# Fitting an antibody to a LytTR family domain

Arginine and lysine call for acidic partners, while leucine, isoleucine and valine call for a snug nonpolar cover. This site presents both kinds of side chain, with basic residues on helices and a loop beside a partly hydrophobic stretch of strands. An antibody has to serve both at once.

The target is a LytTR family DNA-binding domain-containing protein from Ligilactobacillus animalis, and the binder is an antibody Fv. All structures and outcomes here are computed, and none is measured.

Target: MISLNSQAGKVYAITEHGSYQIKKKLYEVAELLSPDFVKISRSEFVNLNYLDHLELTVQGTIALKLKNGTTTFVARRCVKNLKERLGI

Starting design: VH: EVKLVESGGGLVKLGGSLKLSCAASGFDFDIYAMSWVRQTPEKRLELVAAIDLILNIPYYPDTVKGLFTISRDNAKNTLYLQMSRLKSEDTALYYCTRYDYDIEDDEESDYWGQGTSVTVSS VL: DIVLTQSTSSLSASLGDRVTITCRASQDISNYLSWYQQRPDGTVKLLIYYASKLASGVPSRFSGSGSGTDYSLTITNLEQEDIATYFCQQRPRYLPYTFGGGTKLEIK

The predicted pose of the binder on its target:
Amino acid sequence: MISLNSQAGKVYAITEHGSYQIKKKLYEVAELLSPDFVKISRSEFVNLNYLDHLELTVQGTIALKLKNGTTTFVARRCVKNLKERLGI
Amino acid sequence: EVKLVESGGGLVKLGGSLKLSCAASGFDFDIYAMSWVRQTPEKRLELVAAIDLILNIPYYPDTVKGLFTISRDNAKNTLYLQMSRLKSEDTALYYCTRYDYDIEDDEESDYWGQGTSVTVSS
Amino acid sequence: DIVLTQSTSSLSASLGDRVTITCRASQDISNYLSWYQQRPDGTVKLLIYYASKLASGVPSRFSGSGSGTDYSLTITNLEQEDIATYFCQQRPRYLPYTFGGGTKLEIK
């Protein structure tokens, strides 16, 4: 599993084989995630094993480029923990 | 509340050097990008340096590249601007700024200090 | 670099008036346009971002509009505290960001 997110009250697991809806609440699924996952917003968790690289904007926004070619963004409140997890 | 206080300005001779400081408080300094913006005597505003929040990668416009150095000390919550080989066109009021975009709340903020004055005399 | 032109450098208005300040970009900036207030004491505050979004704590009498290359800031019900110089700024996704020349607003 590459990432876990919530959109319009529905929870999705993003995998190498596609996107799958999970009929559970985000917090319930998040409790089962391996330590490799990090929260990047109130609605999204990402597996750090699938992180390809970071892109930084002058606006102070961190973009995560994932190995499946997708891009997601880190919420302000999650930046400190992400920096700690990455050792930066 | 977010507070930015610049210091270190003053009168300096042509070709001289000066180091500006910006003391930051009221926020978690090491997770924000920071910038220096100057206002010339003609009242024009110009970005002169920026530093990112991850690897402290600096940006400089061509007008000051190789002459100014931005740096930060996260332990002291302080931003710096080292200026070298100062020219008359570097005379300005220098502001420390913290720009942020919170993508989760779709909200921008930008905080500016009061500025510190630099005068380059011939 | 992107040049921002504020064609009016100074304007005078009465309390309670509606005023409009314009900013033209040298190229399409896709609503990445902000407005700043610089008070006479030098205090600088963000008013509007992304052409029309009101910054936190800014009175609703301030509004922004425009698209492409042409943008404006409108102040309704002008108050004494609105005496300031107003700057537009373009802030693309990547540096450098640049400022307009400013418009000084005075109350007569």

Numbering runs sequentially along each chain, so it differs from standard antibody schemes. Binder residues are labeled heavy or light. Each mutant is built on the current lead and compared with it.

## Heavy D110W and light Y94P

Heavy D110, in CDR-H3, has no stable contact with the target. Light Y94, in CDR-L3, rests against target T57.

The pair is predicted to strengthen binding and becomes the current lead. Light P94 meets target V58, while heavy W110 makes no lasting contact. Heavy Y101 gains target Q59 and T61, and heavy I54 trades target K83 and I88 for L54. Proline may stiffen the loop helpfully, but neither edit is tested alone.

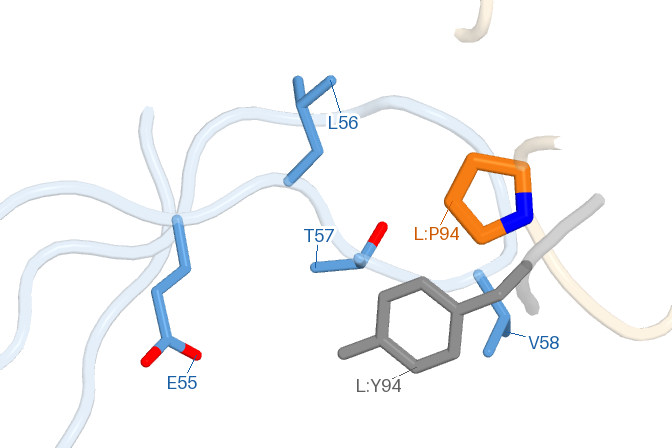
Light Y94P near target E55, L56, T57 and V58, with the old side chain gray, the new one orange and the target blue. In every panel, a dashed line is a polar contact in that particular model; the text counts only contacts that most of the models share.

## Light P92V

Light P92, also in CDR-L3, only grazes target V58.

This single edit is expected to enhance affinity, and it is carried forward. Valine touches target V58 just as lightly, but neighboring light R93 now lies against target L56. The benefit may be indirect, with the loop settling differently once the proline ring is gone.

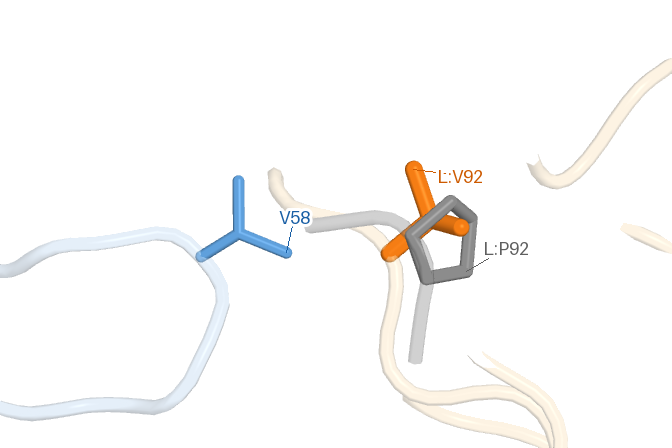
Light P92V beside target V58.

## Light A55G

Light A55 sits in CDR-L2 and does not consistently reach the target.

Predicted binding is essentially unchanged, so the current lead stands. Glycine makes no regular contact either, and the missing methyl group seems to matter little.

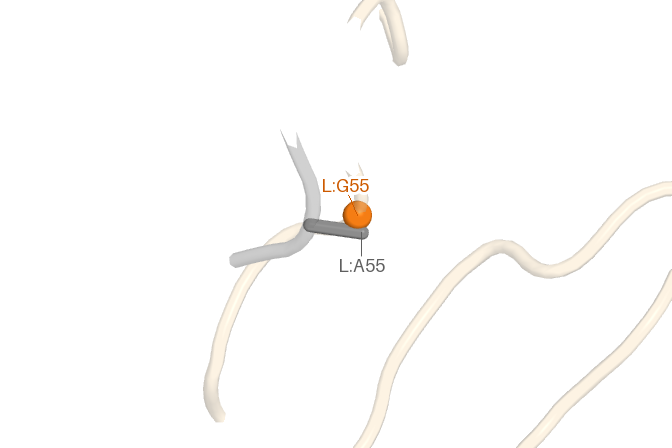
Light A55G, with no target residue near enough to draw.

## Heavy Y101A, heavy E104S and light R93Y

In CDR-H3, heavy Y101 covers target Q59 and T61. Heavy E104 lies against target S41, R42 and A75, hydrogen-bonds to the R42 backbone and forms salt bridges with R42 and R77. Light R93 touches target L56 and V58 and hydrogen-bonds to the T57 backbone.

The combination is computed to be strongly unfavorable, and no reliable pose emerges. Serine lacks glutamate's charge and reach, and alanine cannot replace an aromatic ring, though any of the edits could be responsible.

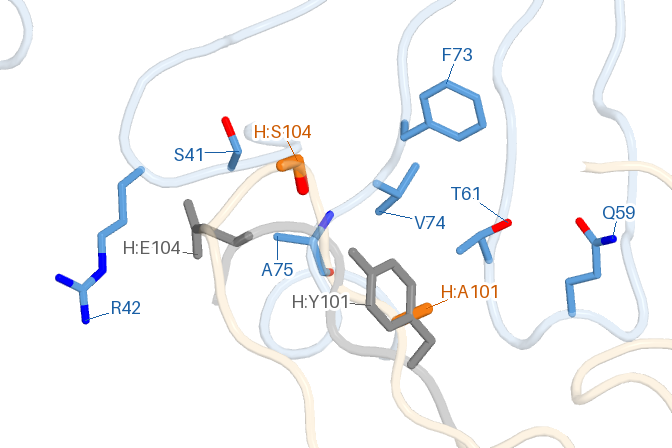
Heavy E104S and Y101A with target S41, R42, Q59, T61 and A75.

## Heavy I31R, I54L and D102E

Heavy I31, in CDR-H1, contacts target K80 and shares a backbone hydrogen bond with target R76. Heavy I54, in CDR-H2, nestles among target L54, L56 and I62. Heavy D102, in CDR-H3, leans on target R76.

Together these edits are predicted to impair binding severely. The binder's placement becomes uncertain, so new contacts cannot be read. One plausible cause is repulsion between the added arginine and the basic helix.

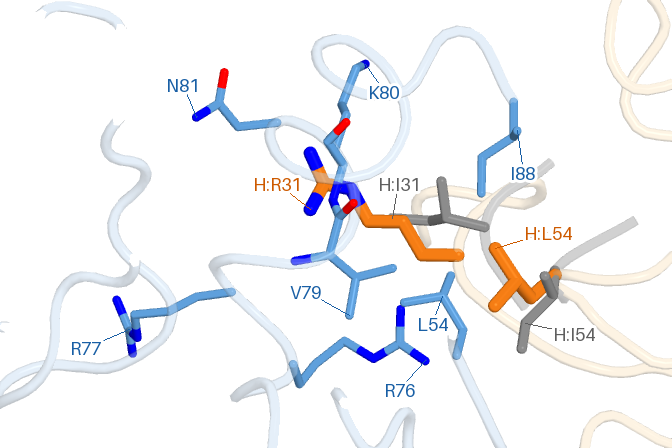
Heavy I54L and I31R overlaid near target L54, R76, V79, K80 and I88.

## Heavy D102W and E104T

Both positions carry acids that face target arginines: heavy D102 at R76, and heavy E104 at R42 and R77.

Affinity is expected to fall sharply. Heavy W102 spreads across target I62, R76 and V79, but heavy T104 holds no lasting contact. The pose shifts, and heavy I31 and Y32 lose their grip on target R76. The added nonpolar surface apparently cannot make up for the lost polar interactions.

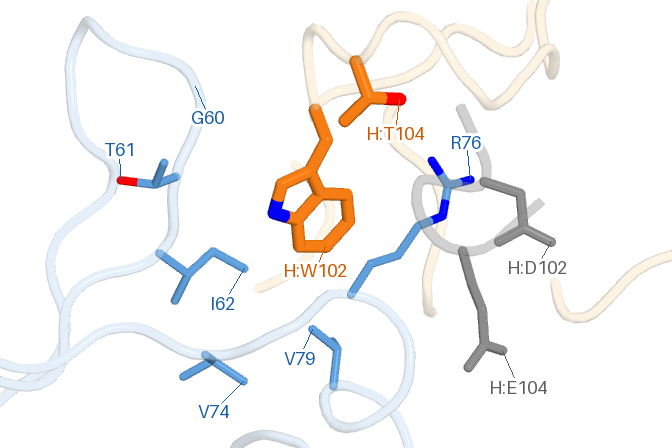
Heavy D102W and E104T, superimposed near target I62, V74, R76 and V79.

## Heavy I54F and Y99W

Heavy I54 occupies the patch formed by target L54, L56 and I62. Heavy Y99, in CDR-H3, just brushes target Q59.

These larger rings are predicted to weaken binding greatly. Heavy W99 reaches target Q59 and G60. Heavy F54 keeps target I62 but exchanges L54 and L56 for E55, and heavy L55 loses target I88. The patch may fit isoleucine's compact, branched shape better than a flat ring.

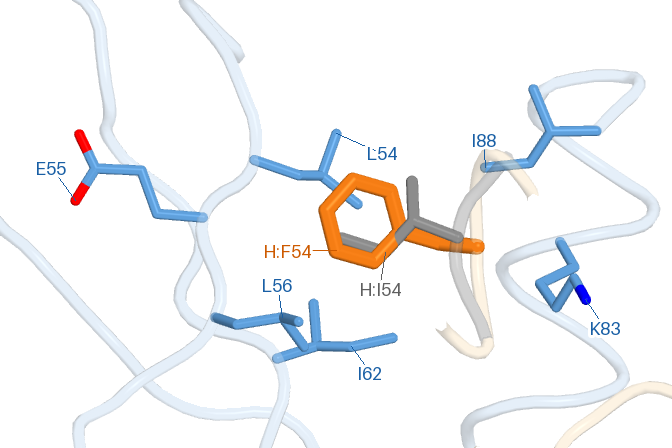
Heavy I54F among target L54, E55, L56, I62 and I88.

## Heavy I54R, heavy Y99H and light Y32K

Heavy I54 again starts on its hydrophobic patch, and heavy Y99 at the edge of target Q59. Light Y32, in CDR-L1, lies over target V58 and Q59.

The mutant is computed to be highly unfavorable, with no trustworthy pose. It puts positive charges where nonpolar contacts were, facing an already basic site, which probably costs both packing and electrostatic fit.

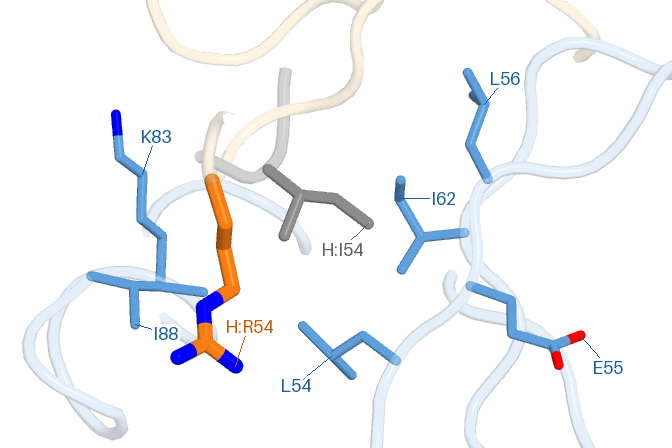
Heavy I54R near target L54, L56, I62 and K83.

## Heavy I31S and D102G

Heavy I31 meets target K80 and R76, the latter through a backbone hydrogen bond. Heavy D102 also adjoins target R76.

Shrinking both is expected to reduce affinity substantially, and the complex has no well-defined arrangement. The edits may leave the helix with too little cover, and glycine could also loosen CDR-H3.

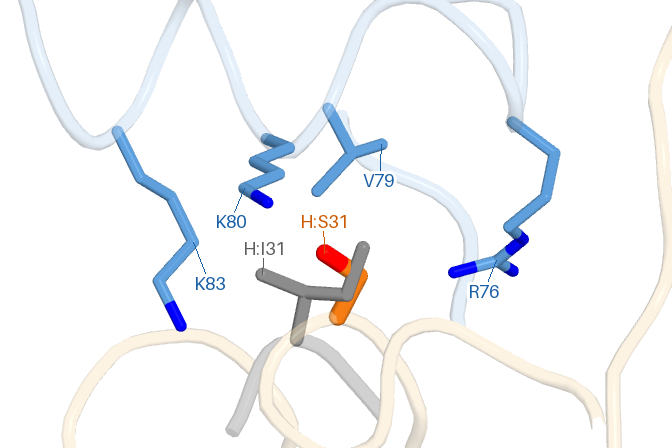
Heavy I31S facing target R76, V79, K80 and K83.

## Heavy Y32L, heavy L53E and light S30G

Heavy Y32, in CDR-H1, presses against target R76. Heavy L53, in CDR-H2, touches target I62 and shares a backbone hydrogen bond with target K83. Light S30, in CDR-L1, has no regular partner.

A large loss of binding strength is predicted. Yet heavy L32 still touches target R76, and heavy E53 keeps the old contacts while adding a salt bridge to that arginine. Meanwhile heavy D102 loses target R76, and heavy I54 loses target L54. Stripping water from a carboxylate beside isoleucine may cost more than the salt bridge returns.

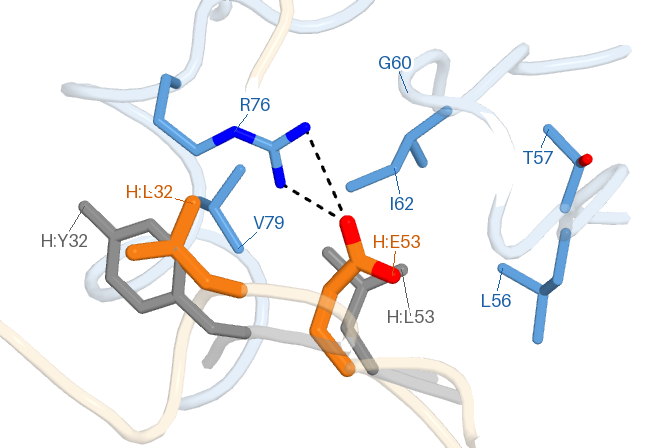
Heavy L53E and Y32L near target L56, I62, R76 and V79.

## Heavy D100S, light V92N and light Y97V

Heavy D100, in CDR-H3, forms a salt bridge with target R76. In CDR-L3, light V92 skims target V58, while light Y97 has no stable contact.

The set is predicted to impair binding markedly. Heavy S100 hardly reaches target R76, neither new light residue engages the target, and light R93 leaves target L56. The lost charge pair is a likely contributor, although the light edits may share the blame.

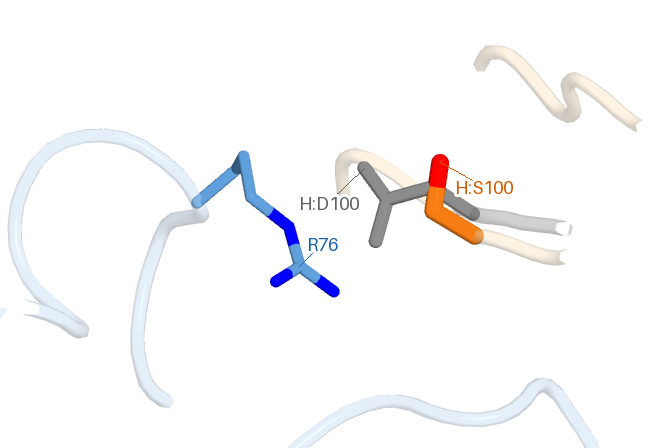
Heavy D100S beside target R76.

## Heavy D30N, light I29V and light P96Q

Heavy D30, in CDR-H1, shares a backbone hydrogen bond with target K83. Light I29 in CDR-L1 and light P96 in CDR-L3 make no persistent target contact.

This mutant is predicted to improve binding and becomes the current lead. Heavy N30 preserves the hydrogen bond, which evidently needs no negative charge, and the new light residues stay clear of the target. Heavy D52, light P94 and light L95 close around target L56, while light R93 lets go of target L56 and V58. Repacked loops may explain the gain, but no single edit can be credited.

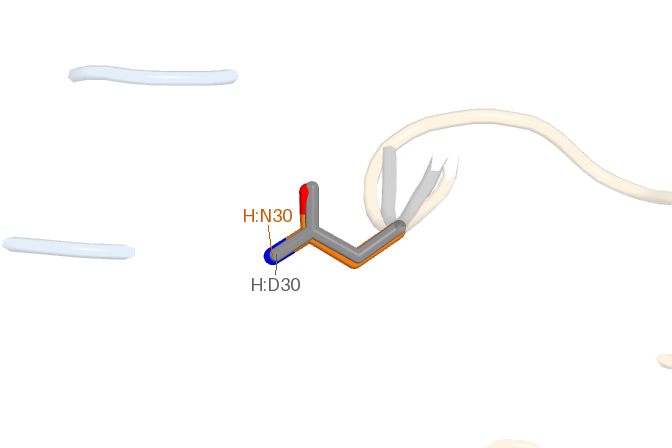
Heavy D30N, with no target residue close enough to show.

## Heavy N30G, Y101L and I103V

Heavy N30 holds the backbone hydrogen bond to target K83. In CDR-H3, heavy Y101 rests on target Q59, and heavy I103 on target F73.

The trio is expected to reduce affinity considerably. The hydrogen bond and the Q59 contact survive, but heavy V103 only skims target F73 and its neighbors, and heavy D52 loses target L56. Smaller side chains may loosen the fit, though the contacts do not fully explain so large an effect.

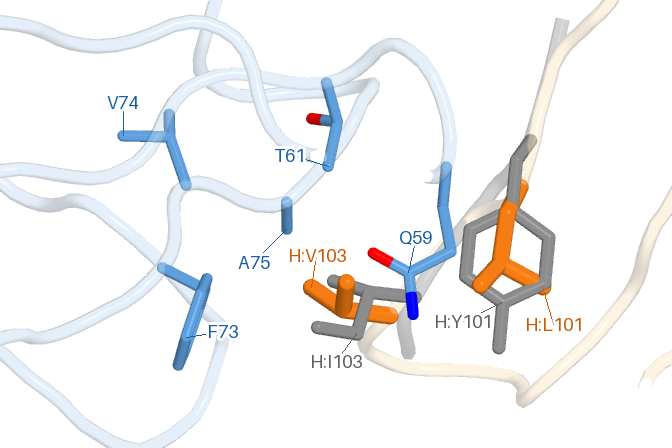
Heavy I103V and Y101L with target Q59, T61, F73, V74 and A75.

## Light A55G

This edit returns on the updated lead, where light A55 still has no stable target contact.

It is computed to be about neutral and is not kept. Glycine again finds no partner, consistent with a position outside the interface.

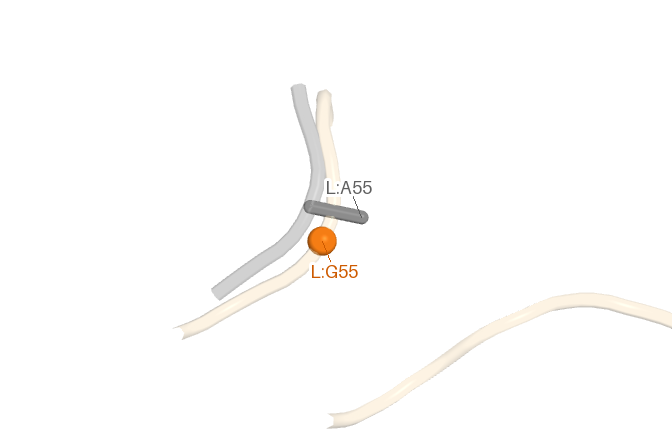
Light A55G, with no target residue in drawing range.

## Heavy D100E and light Y32M

Heavy D100 pairs with target R76, and light Y32 covers target V58.

These edits are predicted to weaken binding, and the current lead stays. Heavy E100 keeps the charge but loses the salt bridge, while light M32 makes only glancing contact with target V58. Glutamate's extra methylene may misplace the carboxylate, and methionine offers less flat surface than tyrosine.

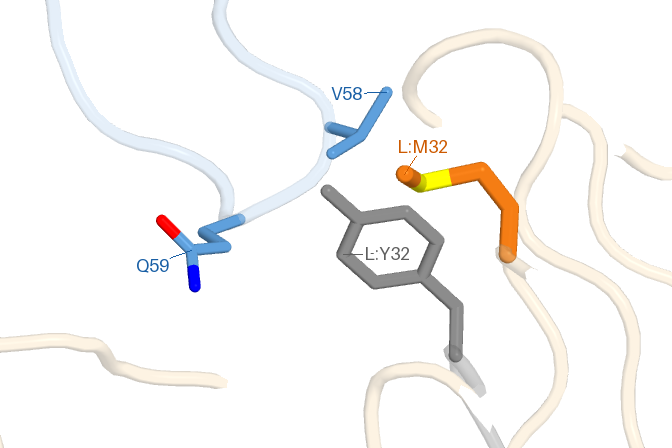
Light Y32M near target V58 and Q59.

## The final design

The best design overall carries heavy D30N and D110W with light I29V, P92V, Y94P and P96Q. It is predicted to bind far more strongly than the start, with a confidently modeled interface.

Final design: VH: EVKLVESGGGLVKLGGSLKLSCAASGFDFNIYAMSWVRQTPEKRLELVAAIDLILNIPYYPDTVKGLFTISRDNAKNTLYLQMSRLKSEDTALYYCTRYDYDIEDDEESWYWGQGTSVTVSS VL: DIVLTQSTSSLSASLGDRVTITCRASQDVSNYLSWYQQRPDGTVKLLIYYASKLASGVPSRFSGSGSGTDYSLTITNLEQEDIATYFCQQRVRPLQYTFGGGTKLEIK

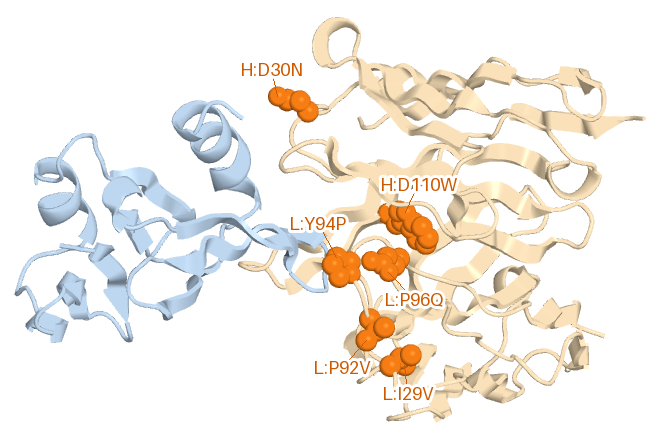
The final complex, with the target pale blue, the binder pale orange and side chains that differ from the start as orange spheres.

## What this target wants

The predictions favor well-placed acids against the basic residues: heavy D28 at target K80, heavy D100 and D102 at R76, and heavy E104 and D105 at R42. Length seems to matter along with charge, since neither serine nor glutamate at heavy 100 keeps the salt bridge. Heavy 30 can be neutral.

Elsewhere they favor branched nonpolar side chains: heavy I31 on target V79 and K80, heavy L53, I54 and L55 across target L54, L56, I62 and I88, and heavy I103 on target F73. Tyrosines suit heavy 32 at target R76, heavy 99 and 101 at Q59, and light 32 at V58. CDR-L3 has the most room for change, ending with light P94 and L95 against target L56.

The predictions argue against adding positive charge, removing the CDR-H3 acids, shrinking the packing residues, or putting charge or bulk at heavy 53 and 54. These cautions come from combined edits, so each is an inference about its position.